# Reading a nanobody interface on a DUF465 protein

The target, a DUF465 domain-containing protein from Burkholderiaceae: MQKGKTLRDVVILDRYIAEREAELQRLEQAARAQPGGDDNRANPMLASLRQAIYVLRARREVLGGTLKGS

The starting nanobody: QVQLVESGGGLVQAGGSLRLSCAVSGRTFGNPAVGWFRQAPGKEREFVATITWSDGNTLYADSVKGRFTISRDTAKNMVFLQMNSLKIEDTALYYCAVLVAGSGRLYPSDLFYVYWGQGTQVTVSS

This is the structural model for those sequences.
């Protein structure tokens, strides 16, 4: 388990990830509704948010495995 | 994507000052935060300071309060760490990092920072 990480930190991280996922879905849906919708899916801003969520989910899985696999 | 380049590290005497810079490039979402973390050999990476991009709200680790000041220049896409009254225990590799946030909330944990620079070395001598 990484030092300095608490159950509170994990709960906050879960909420943060869920909020980012909801934001991404909203932005992707808005992008598809515009002319040239497929080009908007390649938007670098959306790509950065997708990668951030991917990294955070991977970190969360490691933390969950550590807590569970005690 | 987001890229970060730190600069301004070096050798400095205890009691001296040093200013670190972080150039942030690429597109970020929302009101990101840019933070400084540091890692000394054999130790865990620790939070130093962070600042929200849009409104300039700050948070500092207790160990650096009153000595370090974080700031940003939004026109130049730069974040700075002014380090004064340096101590030997401030010796570390200093990283800047980006938290992709929509709310402007500040997190003093490296768990939330996704994009990282390569680091700049700060060495404080007696």
């Amino acid at each position: 388990m990484q030092k300095g990480k608490t159950l509170r930190d994990v709960v906050i991280l879960d909420r943060y990830i869920a909020e980012r996922e909801a934001e991404l879905q909203r932005l992707e849906q808005a992008a598809r509704a515009q002319p040239g919708g497929d080009d908007n899916r390649a938007n670098p801003m959306l790509a950065s948010l997708r990668q951030a969520i991917y990294v955070l989910r991977a970190r969360r899985e490691v933390l969950g495995g550590t807590l569970k696999g005690s | 994507q987001v890229q970060l380049v730190e600069s301004g590290g070096g050798l400095v005497q205890a009691g001296g000052s040093l200013r670190l810079s972080c150039a942030v490039s690429g597109r970020t979402f929302g009101n990101p935060a840019v933070g400084w973390f540091r890692q000394a050999p054999g130790k865990e990476r620790e939070f130093v300071a962070t600042i929200t991009w849009s409104d300039g709200n700050t948070l500092y680790a207790d160990s650096v309060k009153g000595r370090f000041t974080i700031s940003r220049d939004t026109a130049k896409n730069m974040v700075f760490l002014q380090m004064n009254s340096l101590k030997i225990e401030d010796t570390a590799l200093y990283y800047c990092a980006v938290l992709v946030a929509g709310s402007g909330r500040l997190y003093p944990s490296d768990l939330f920072y996704v994009y990282w620079g390569q680091g700049t070395q700060v060495t404080v001598s007696s």

The site is mostly helical. The nanobody's CDR3 loop lies across target Lys5, Ile12, Leu13 and Tyr16 on one side and Ala52, Val55, Leu56, Arg59 and Leu63 on the other, while CDR1 sits around target Pro44 and Met45. Numbering runs straight along each chain, without an antibody scheme.

All structures and outcomes here come from a model's predictions, and none was measured. Each step mutates the nanobody and is compared with the baseline, the best design so far.

## CDR1 and the end of CDR3

What does F29I + Y113S do? In CDR1, Phe29 rests against target Glu23, Leu27, Met45 and Leu49; in CDR3, Tyr113 makes a backbone hydrogen bond to target Arg59. The variant is a far poorer predicted binder, and the model cannot place it reliably. Losing either ring could be responsible.

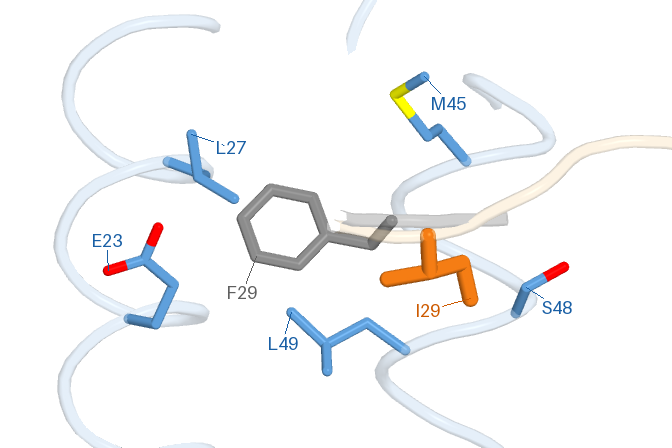
F29I overlaid on the earlier design's pose near target Glu23, Leu27, Met45 and Leu49, with the old side chain gray, the new one orange and target residues blue. Each close-up shows one of several predicted models, with close polar atoms joined by dashes; a bond that most other predictions lack is treated as absent in the text.

How about R27G + Y115P? Arg27 touches target Pro44 and Met45 and has a backbone hydrogen bond to Ser48. Tyr115 bonds to that serine's backbone and leans on target Gln51. The pair is predicted to be deleterious, with no trustworthy pose. Glycine adds flexibility and proline restricts it, so either might disturb its loop.

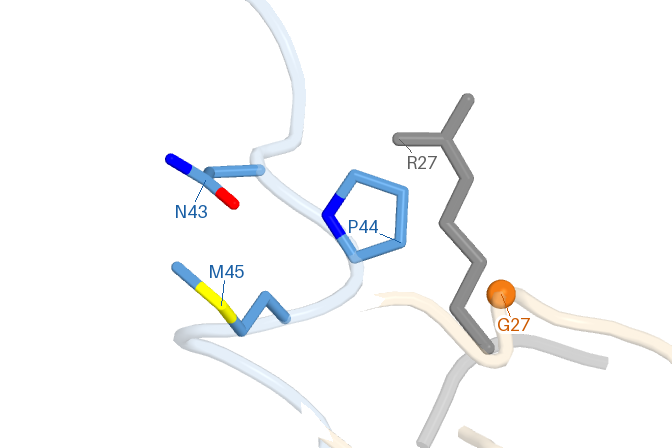
R27G beside target Asn43, Pro44 and Met45.

What happens with S109E + Y113L? Ser109 only grazes target Lys5, and Tyr113 has its backbone bond to Arg59. By the model, this design is much less likely to bind, and its placement is uncertain. A backbone bond needs no particular side chain, so Tyr113's ring may support the loop's shape, though neither of its replacements comes alone.

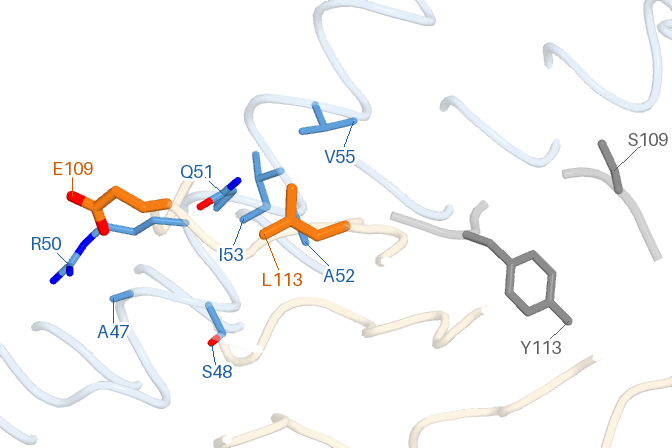
Y113L and S109E overlaid on the earlier design's pose, with target Ser48, Gln51, Ala52 and Val55.

Can S109R + D110G + L111W strengthen this stretch of CDR3? Next to Ser109, Asp110 forms a salt bridge with target Lys5, while Leu111 contacts target Lys5 and Leu63 and bonds to Arg59 through the backbone. The modelled interaction gets weaker. Arg109 pairs with target Asp9, and Trp111 keeps the backbone bond while covering target Arg59, Val62 and Leu63. Gly110 merely brushes Arg59, and these gains may not repay the lost Lys5 bridge.

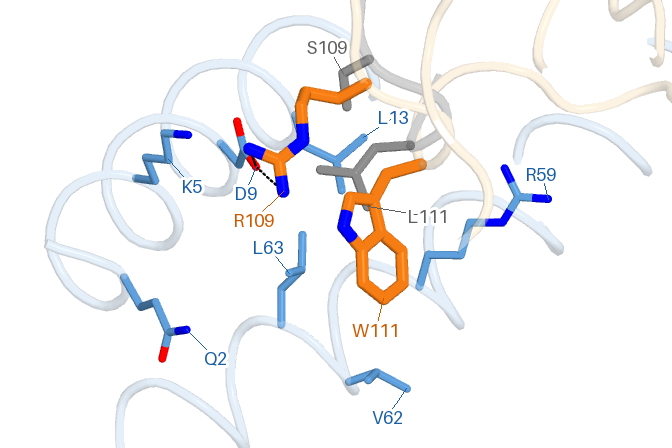
L111W and S109R among target Lys5, Asp9, Arg59, Val62 and Leu63.

## CDR2 and the loop around target Tyr16

Does T52S + S103G matter? Neither the nanobody's Thr52, in CDR2, nor Ser103, in CDR3, keeps steady contact with the target. The change is predicted to be neutral. The smaller replacements make no lasting contact either, probably explaining the indifference. The starting design remains the baseline.

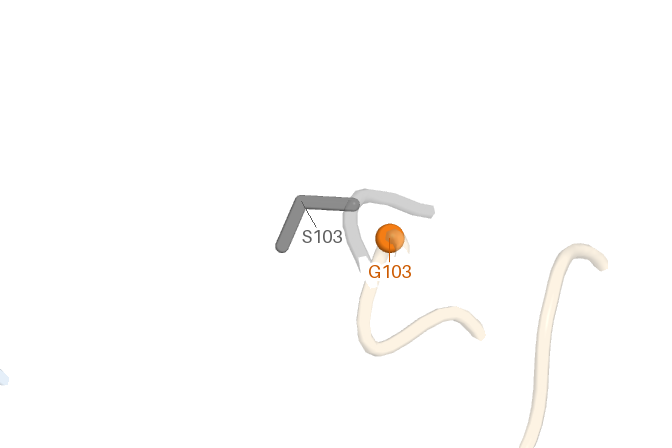
S103G, with no target residue near enough to draw.

What comes of L99E + A101P + V114L? Leu99 lies against target Tyr16, Ala101 skims it, and Val114 sits on target Ala52, Val55 and Leu56. The result is a better predicted binder and becomes the baseline. Glu99 adds a hydrogen bond to Tyr16, Pro101 reaches target Leu49, and Leu114 covers Ala52 and Val55. Phe29 shifts from target Glu23 and Leu27 toward Pro44 and Ser48, while Arg27 loses its Ser48 bond. A polar partner for the tyrosine and a stiffer loop are both plausible benefits, but the credit is shared.

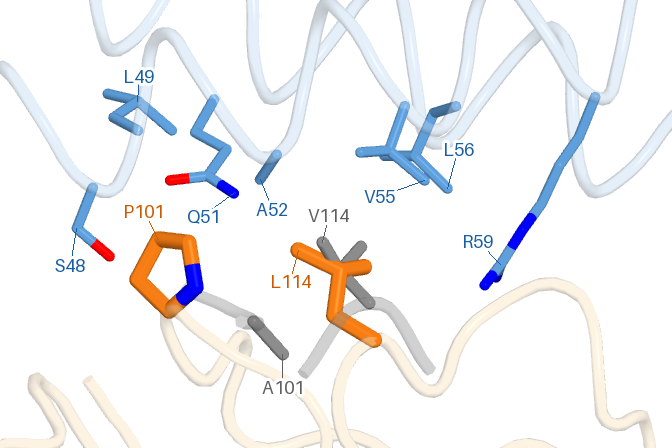
V114L and A101P with target Leu49, Ala52, Val55 and Leu56.

How does R105Y + Y107P fare? Arg105 forms a salt bridge with target Glu19, though close to the like-charged Arg20, and Tyr107 lies over target Ile12 and Tyr16. The modelled interaction becomes much weaker. Tyr105 finds Tyr16, but Pro107 has no steady contact and Glu99 stops packing against Tyr16. The new ring seems a poor trade for a charge pair and the cover over Ile12.

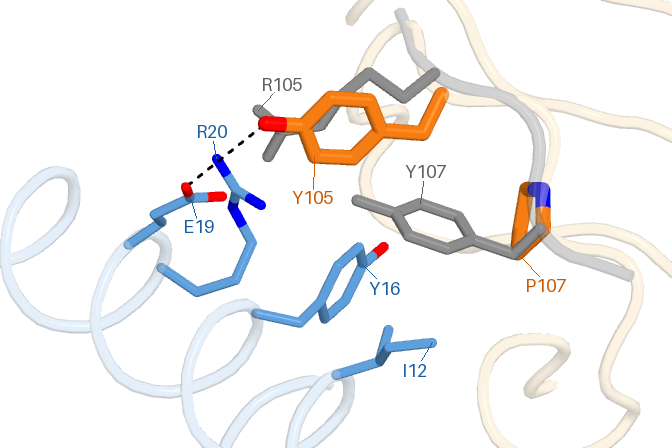
R105Y and Y107P near target Ile12, Tyr16, Glu19 and Arg20.

What if the loop gains nonpolar side chains with E99M + S103V? Glu99 bonds to and rests on target Tyr16, while Ser103 lightly touches Tyr16 and Arg20. This is predicted to be deleterious. Val103, Val100 and the Pro101 backbone engage Tyr16, but Met99 makes no steady contact. Pro101 leaves target Leu49 and Arg105 loses its Glu19 bridge, suggesting that the loop sits less favorably without Glu99's hydrogen bond.

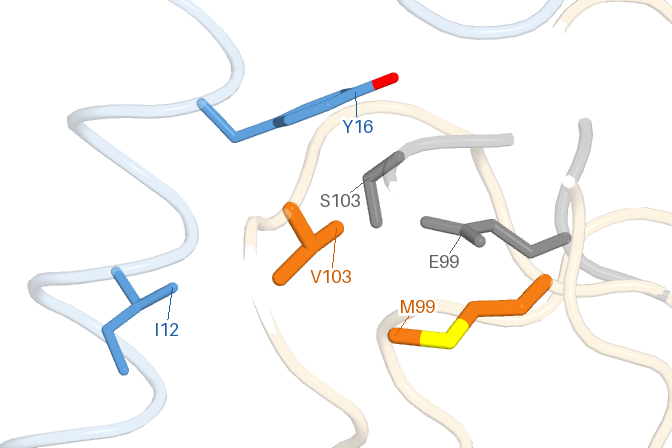
S103V and E99M near target Ile12 and Tyr16, with the old binder overlaid on the new pose.

Where does F29S + E99N + Y107D lead? Phe29 now contacts target Pro44, Met45 and Ser48, while Glu99 and Tyr107 both meet Tyr16, with Tyr107 also on Ile12. The design is far less likely to bind, by the model, which finds no dependable pose. Replacing both rings with small polar groups probably removes too much nonpolar surface.

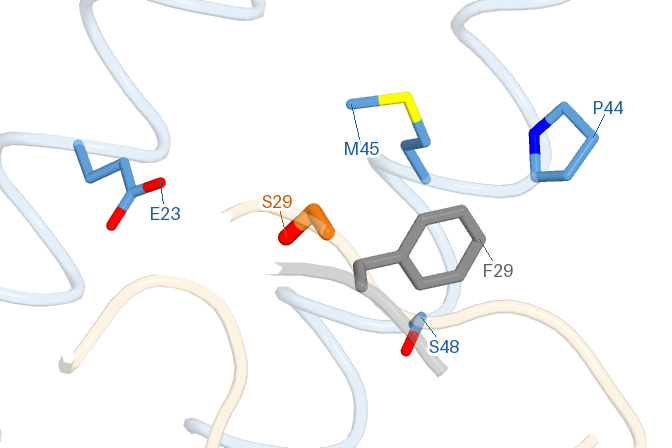
F29S beside target Glu23, Pro44, Met45 and Ser48.

## The rim and the pocket by target Met45

What is the effect of D55G + Y115A? The nanobody's Asp55, in CDR2, has no steady contact, and Tyr115 by now only brushes target Gln51. The pair is predicted to be beneficial and is carried forward. Neither new residue holds on to the target, but the backbones of Pro101 and Gly102 now bond to target Arg20. Pro101 also reaches Met45, while Glu99 packs less against Tyr16. The benefit looks indirect, perhaps because trimming the rim lets CDR3 settle differently.

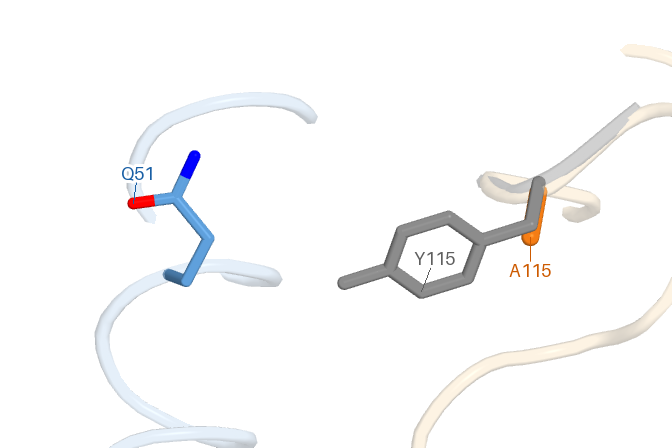
Y115A next to target Gln51.

What does P101W + L111I bring? Pro101 contacts target Met45 and Leu49 alongside its Arg20 bond; Leu111 still meets target Lys5, Arg59 and Leu63. The variant is a poorer predicted binder. Trp101 spreads over target Glu23, Leu27, Met45 and Leu49, but both backbone bonds to Arg20 vanish and CDR1 slips off Pro44. Ile111 keeps the Arg59 bond and turns toward target Asp9 and Leu13. The bulky ring may gain surface at the cost of the loop's fit.

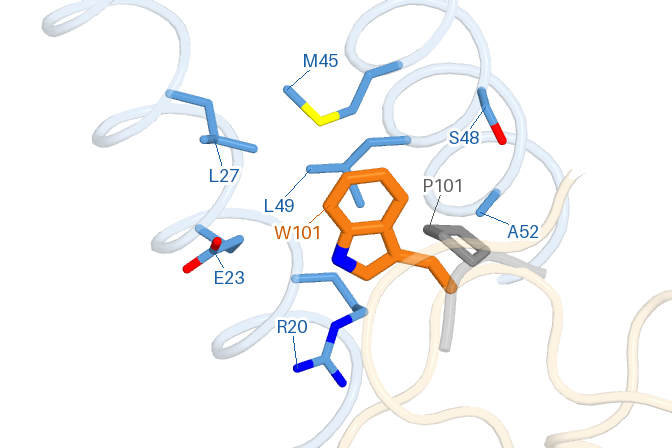
P101W among target Arg20, Glu23, Leu27, Met45 and Leu49.

## The nonpolar face between the helices

Is there a place for polar groups, as in F112Q + L114Q? Phe112 covers target Ile12, Leu13 and Tyr16, and Leu114 covers Ala52, Val55 and Leu56. The modelled interaction weakens. Gln112 retains only Tyr16, and Gln114 hardly reaches Ala52. New contacts around target Glu19 and Arg20 do not compensate, probably because amides are poor partners for this greasy surface.

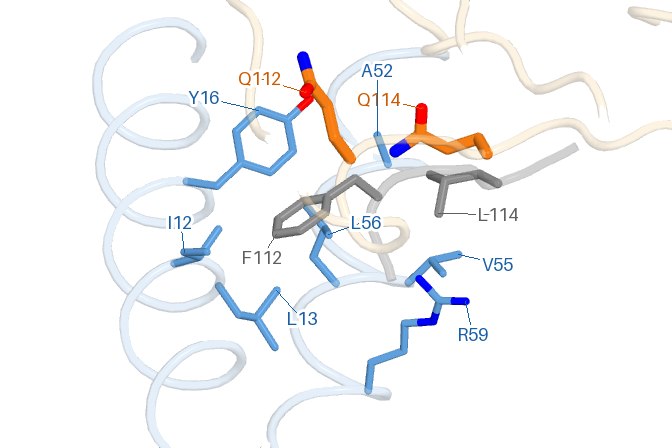
F112Q and L114Q facing target Ile12, Leu13, Tyr16, Ala52, Val55 and Leu56.

What follows from E99N + V100A + P101A? Glu99 bonds to target Tyr16, Val100 skims target Ser48 and Ala52, and Pro101 meets Arg20, Met45 and Leu49. By the model, the variant is less likely to bind. Asn99 preserves the hydrogen bond and Ala100 still grazes Ala52. Ala101 keeps its Arg20 bond but trades Met45 and Leu49 for Tyr16 and Arg20, while Gly102 loses its bond and Phe29 shifts. Proline's shape may be what holds this arrangement together.

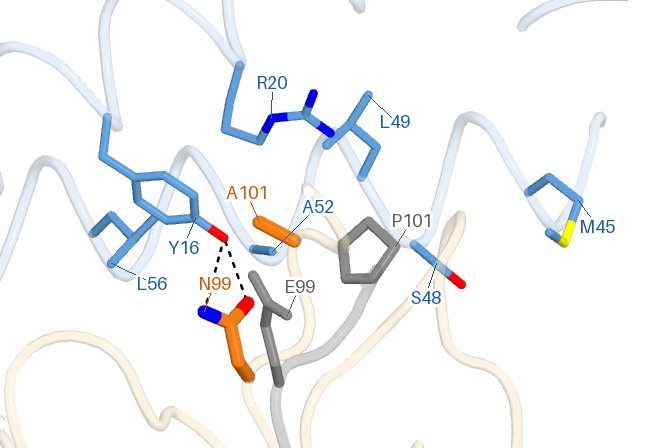
P101A and E99N with target Tyr16, Arg20, Met45 and Leu49.

And P32Y + P101F? Pro32 in CDR1 has no steady target contact, whereas Pro101 ties target Arg20 to the Met45 and Leu49 patch. This makes a much poorer predicted binder. Tyr32 gains no steady contact. Phe101 touches target Glu23, Met45 and Leu49, but both backbone bonds to Arg20 disappear, as with tryptophan. An aromatic ring here seems to displace the backbone, and losing Pro32 could also alter CDR1.

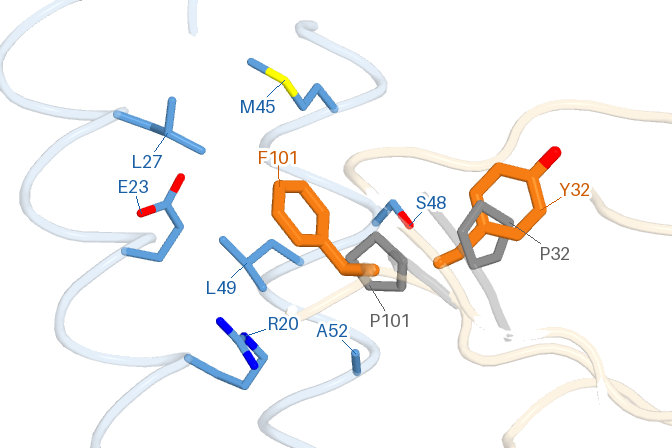
P101F and P32Y with target Arg20, Glu23, Met45 and Leu49.

What does L111K + F112I achieve? Leu111 contacts target Lys5 and Leu63 and bonds to Arg59, and Phe112 spans Ile12, Leu13 and Tyr16. The modelled interaction gets stronger, making this the baseline. Lys111 keeps the backbone bond and lies along target Asp9, Arg59 and Leu63, despite the nearby positive Lys5. Ile112 touches only Tyr16. Elsewhere, Tyr107 bonds to target Glu19, Glu99 packs against Tyr16 again, and the framework's Glu44 moves from target Lys3 to Lys5. Lysine may suit a spot with both nonpolar surface and an acid, though the contacts do not fully explain the gain.

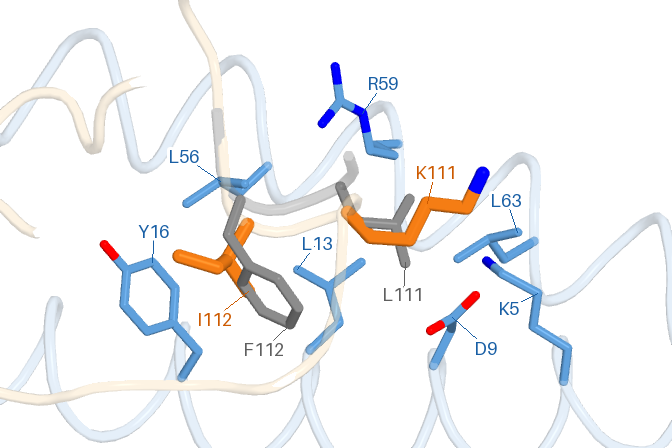
L111K and F112I among target Lys5, Asp9, Leu13, Tyr16, Arg59 and Leu63.

How does the model respond to P101G + I112F? Pro101 bonds to target Arg20 and nestles against Met45, Ser48 and Leu49, while Ile112 touches Tyr16. The pair is predicted to be strongly deleterious, leaving the pose unresolved. Earlier baselines accommodate Phe112, so suspicion falls on the flexible glycine, although phenylalanine might fit poorly beside Lys111.

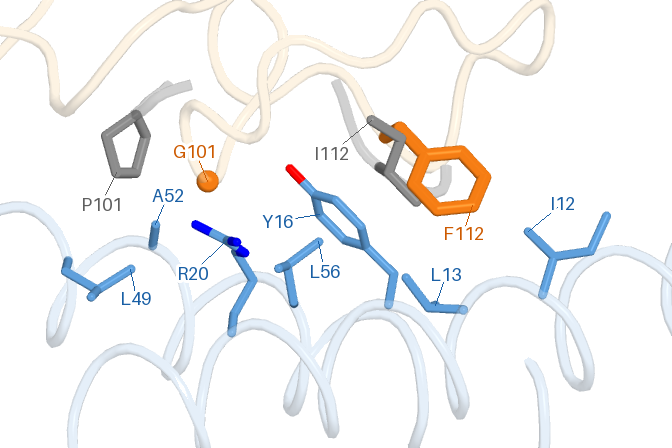
P101G and I112F near target Ile12, Leu13, Tyr16, Arg20 and Leu49.

## CDR1 beside target Pro44

Does R27K + G30T shift anything? The nanobody's Arg27 just brushes target Pro44, and Gly30 just brushes Met45. Predicted binding is essentially unchanged, so the baseline stays. Lys27 has no steady contact, while Thr30 settles against Met45. These edge contacts appear to carry little weight.

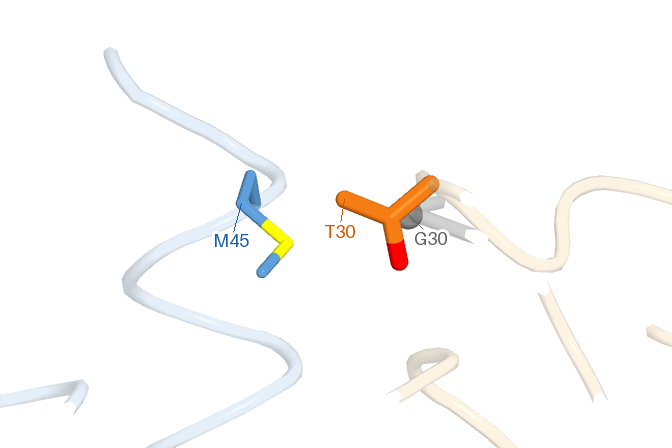
G30T beside target Met45.

What about F29L + S109N? Phe29 rests on target Pro44, Met45 and Ser48; Ser109 bonds to target Asp9 and touches Ile12. The change is predicted to be neutral and is not kept. Leu29 retains Pro44 and Met45, and Asn109 preserves both of serine's contacts. Lys111 gains a salt bridge with Asp9, but Tyr107 and Pro108 leave Ile12, possibly offsetting it. In this setting, position 29 does not seem to need a ring.

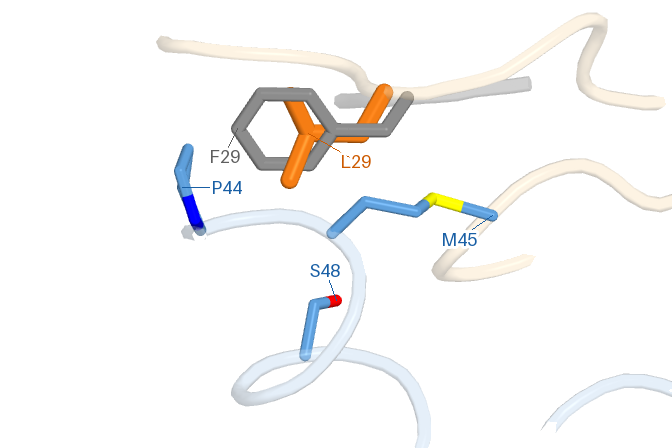
F29L with target Pro44, Met45 and Ser48.

## What this target wants

The best design carries D55G + L99E + A101P + L111K + F112I + V114L + Y115A. It is a far better predicted binder than the start, and the model is confident of its interface.

Its sequence: QVQLVESGGGLVQAGGSLRLSCAVSGRTFGNPAVGWFRQAPGKEREFVATITWSGGNTLYADSVKGRFTISRDTAKNMVFLQMNSLKIEDTALYYCAVEVPGSGRLYPSDKIYLAWGQGTQVTVSS

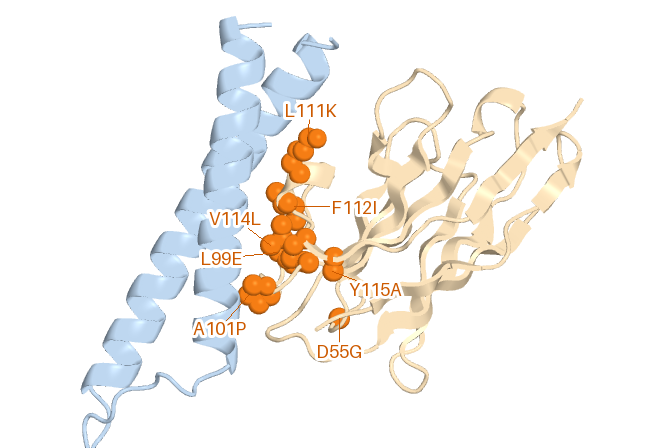
The whole final complex, with the target pale blue, the nanobody pale orange and side chains that differ from the start as orange spheres.

The predictions favor an interface carried by CDR3, although paired and triple mutations leave individual contributions uncertain. Around target Tyr16, they favor a hydrogen-bonding glutamate at nanobody position 99, Tyr107 over Ile12, and a nonpolar residue at 112. Leu114 suits the target's Ala52, Val55 and Leu56 patch. Proline at 101 fits against target Met45 and Leu49 while leaving the backbone available to Arg20.

At the charged edges, the favored arrangement pairs Arg105 with target Glu19 and Asp110 with target Lys5. Ser109 or Asn109 bonds to target Asp9, and the backbones of Lys111 and Tyr113 hold target Arg59. CDR1 contributes phenylalanine or leucine at 29, against target Pro44 and Met45, while position 115 can be as small as alanine.

The predictions argue against designs that put an aromatic ring, alanine or glycine at 101, replace Tyr107 or Tyr113, give up the salt bridges, or bring glutamines onto the nonpolar face at 112 and 114.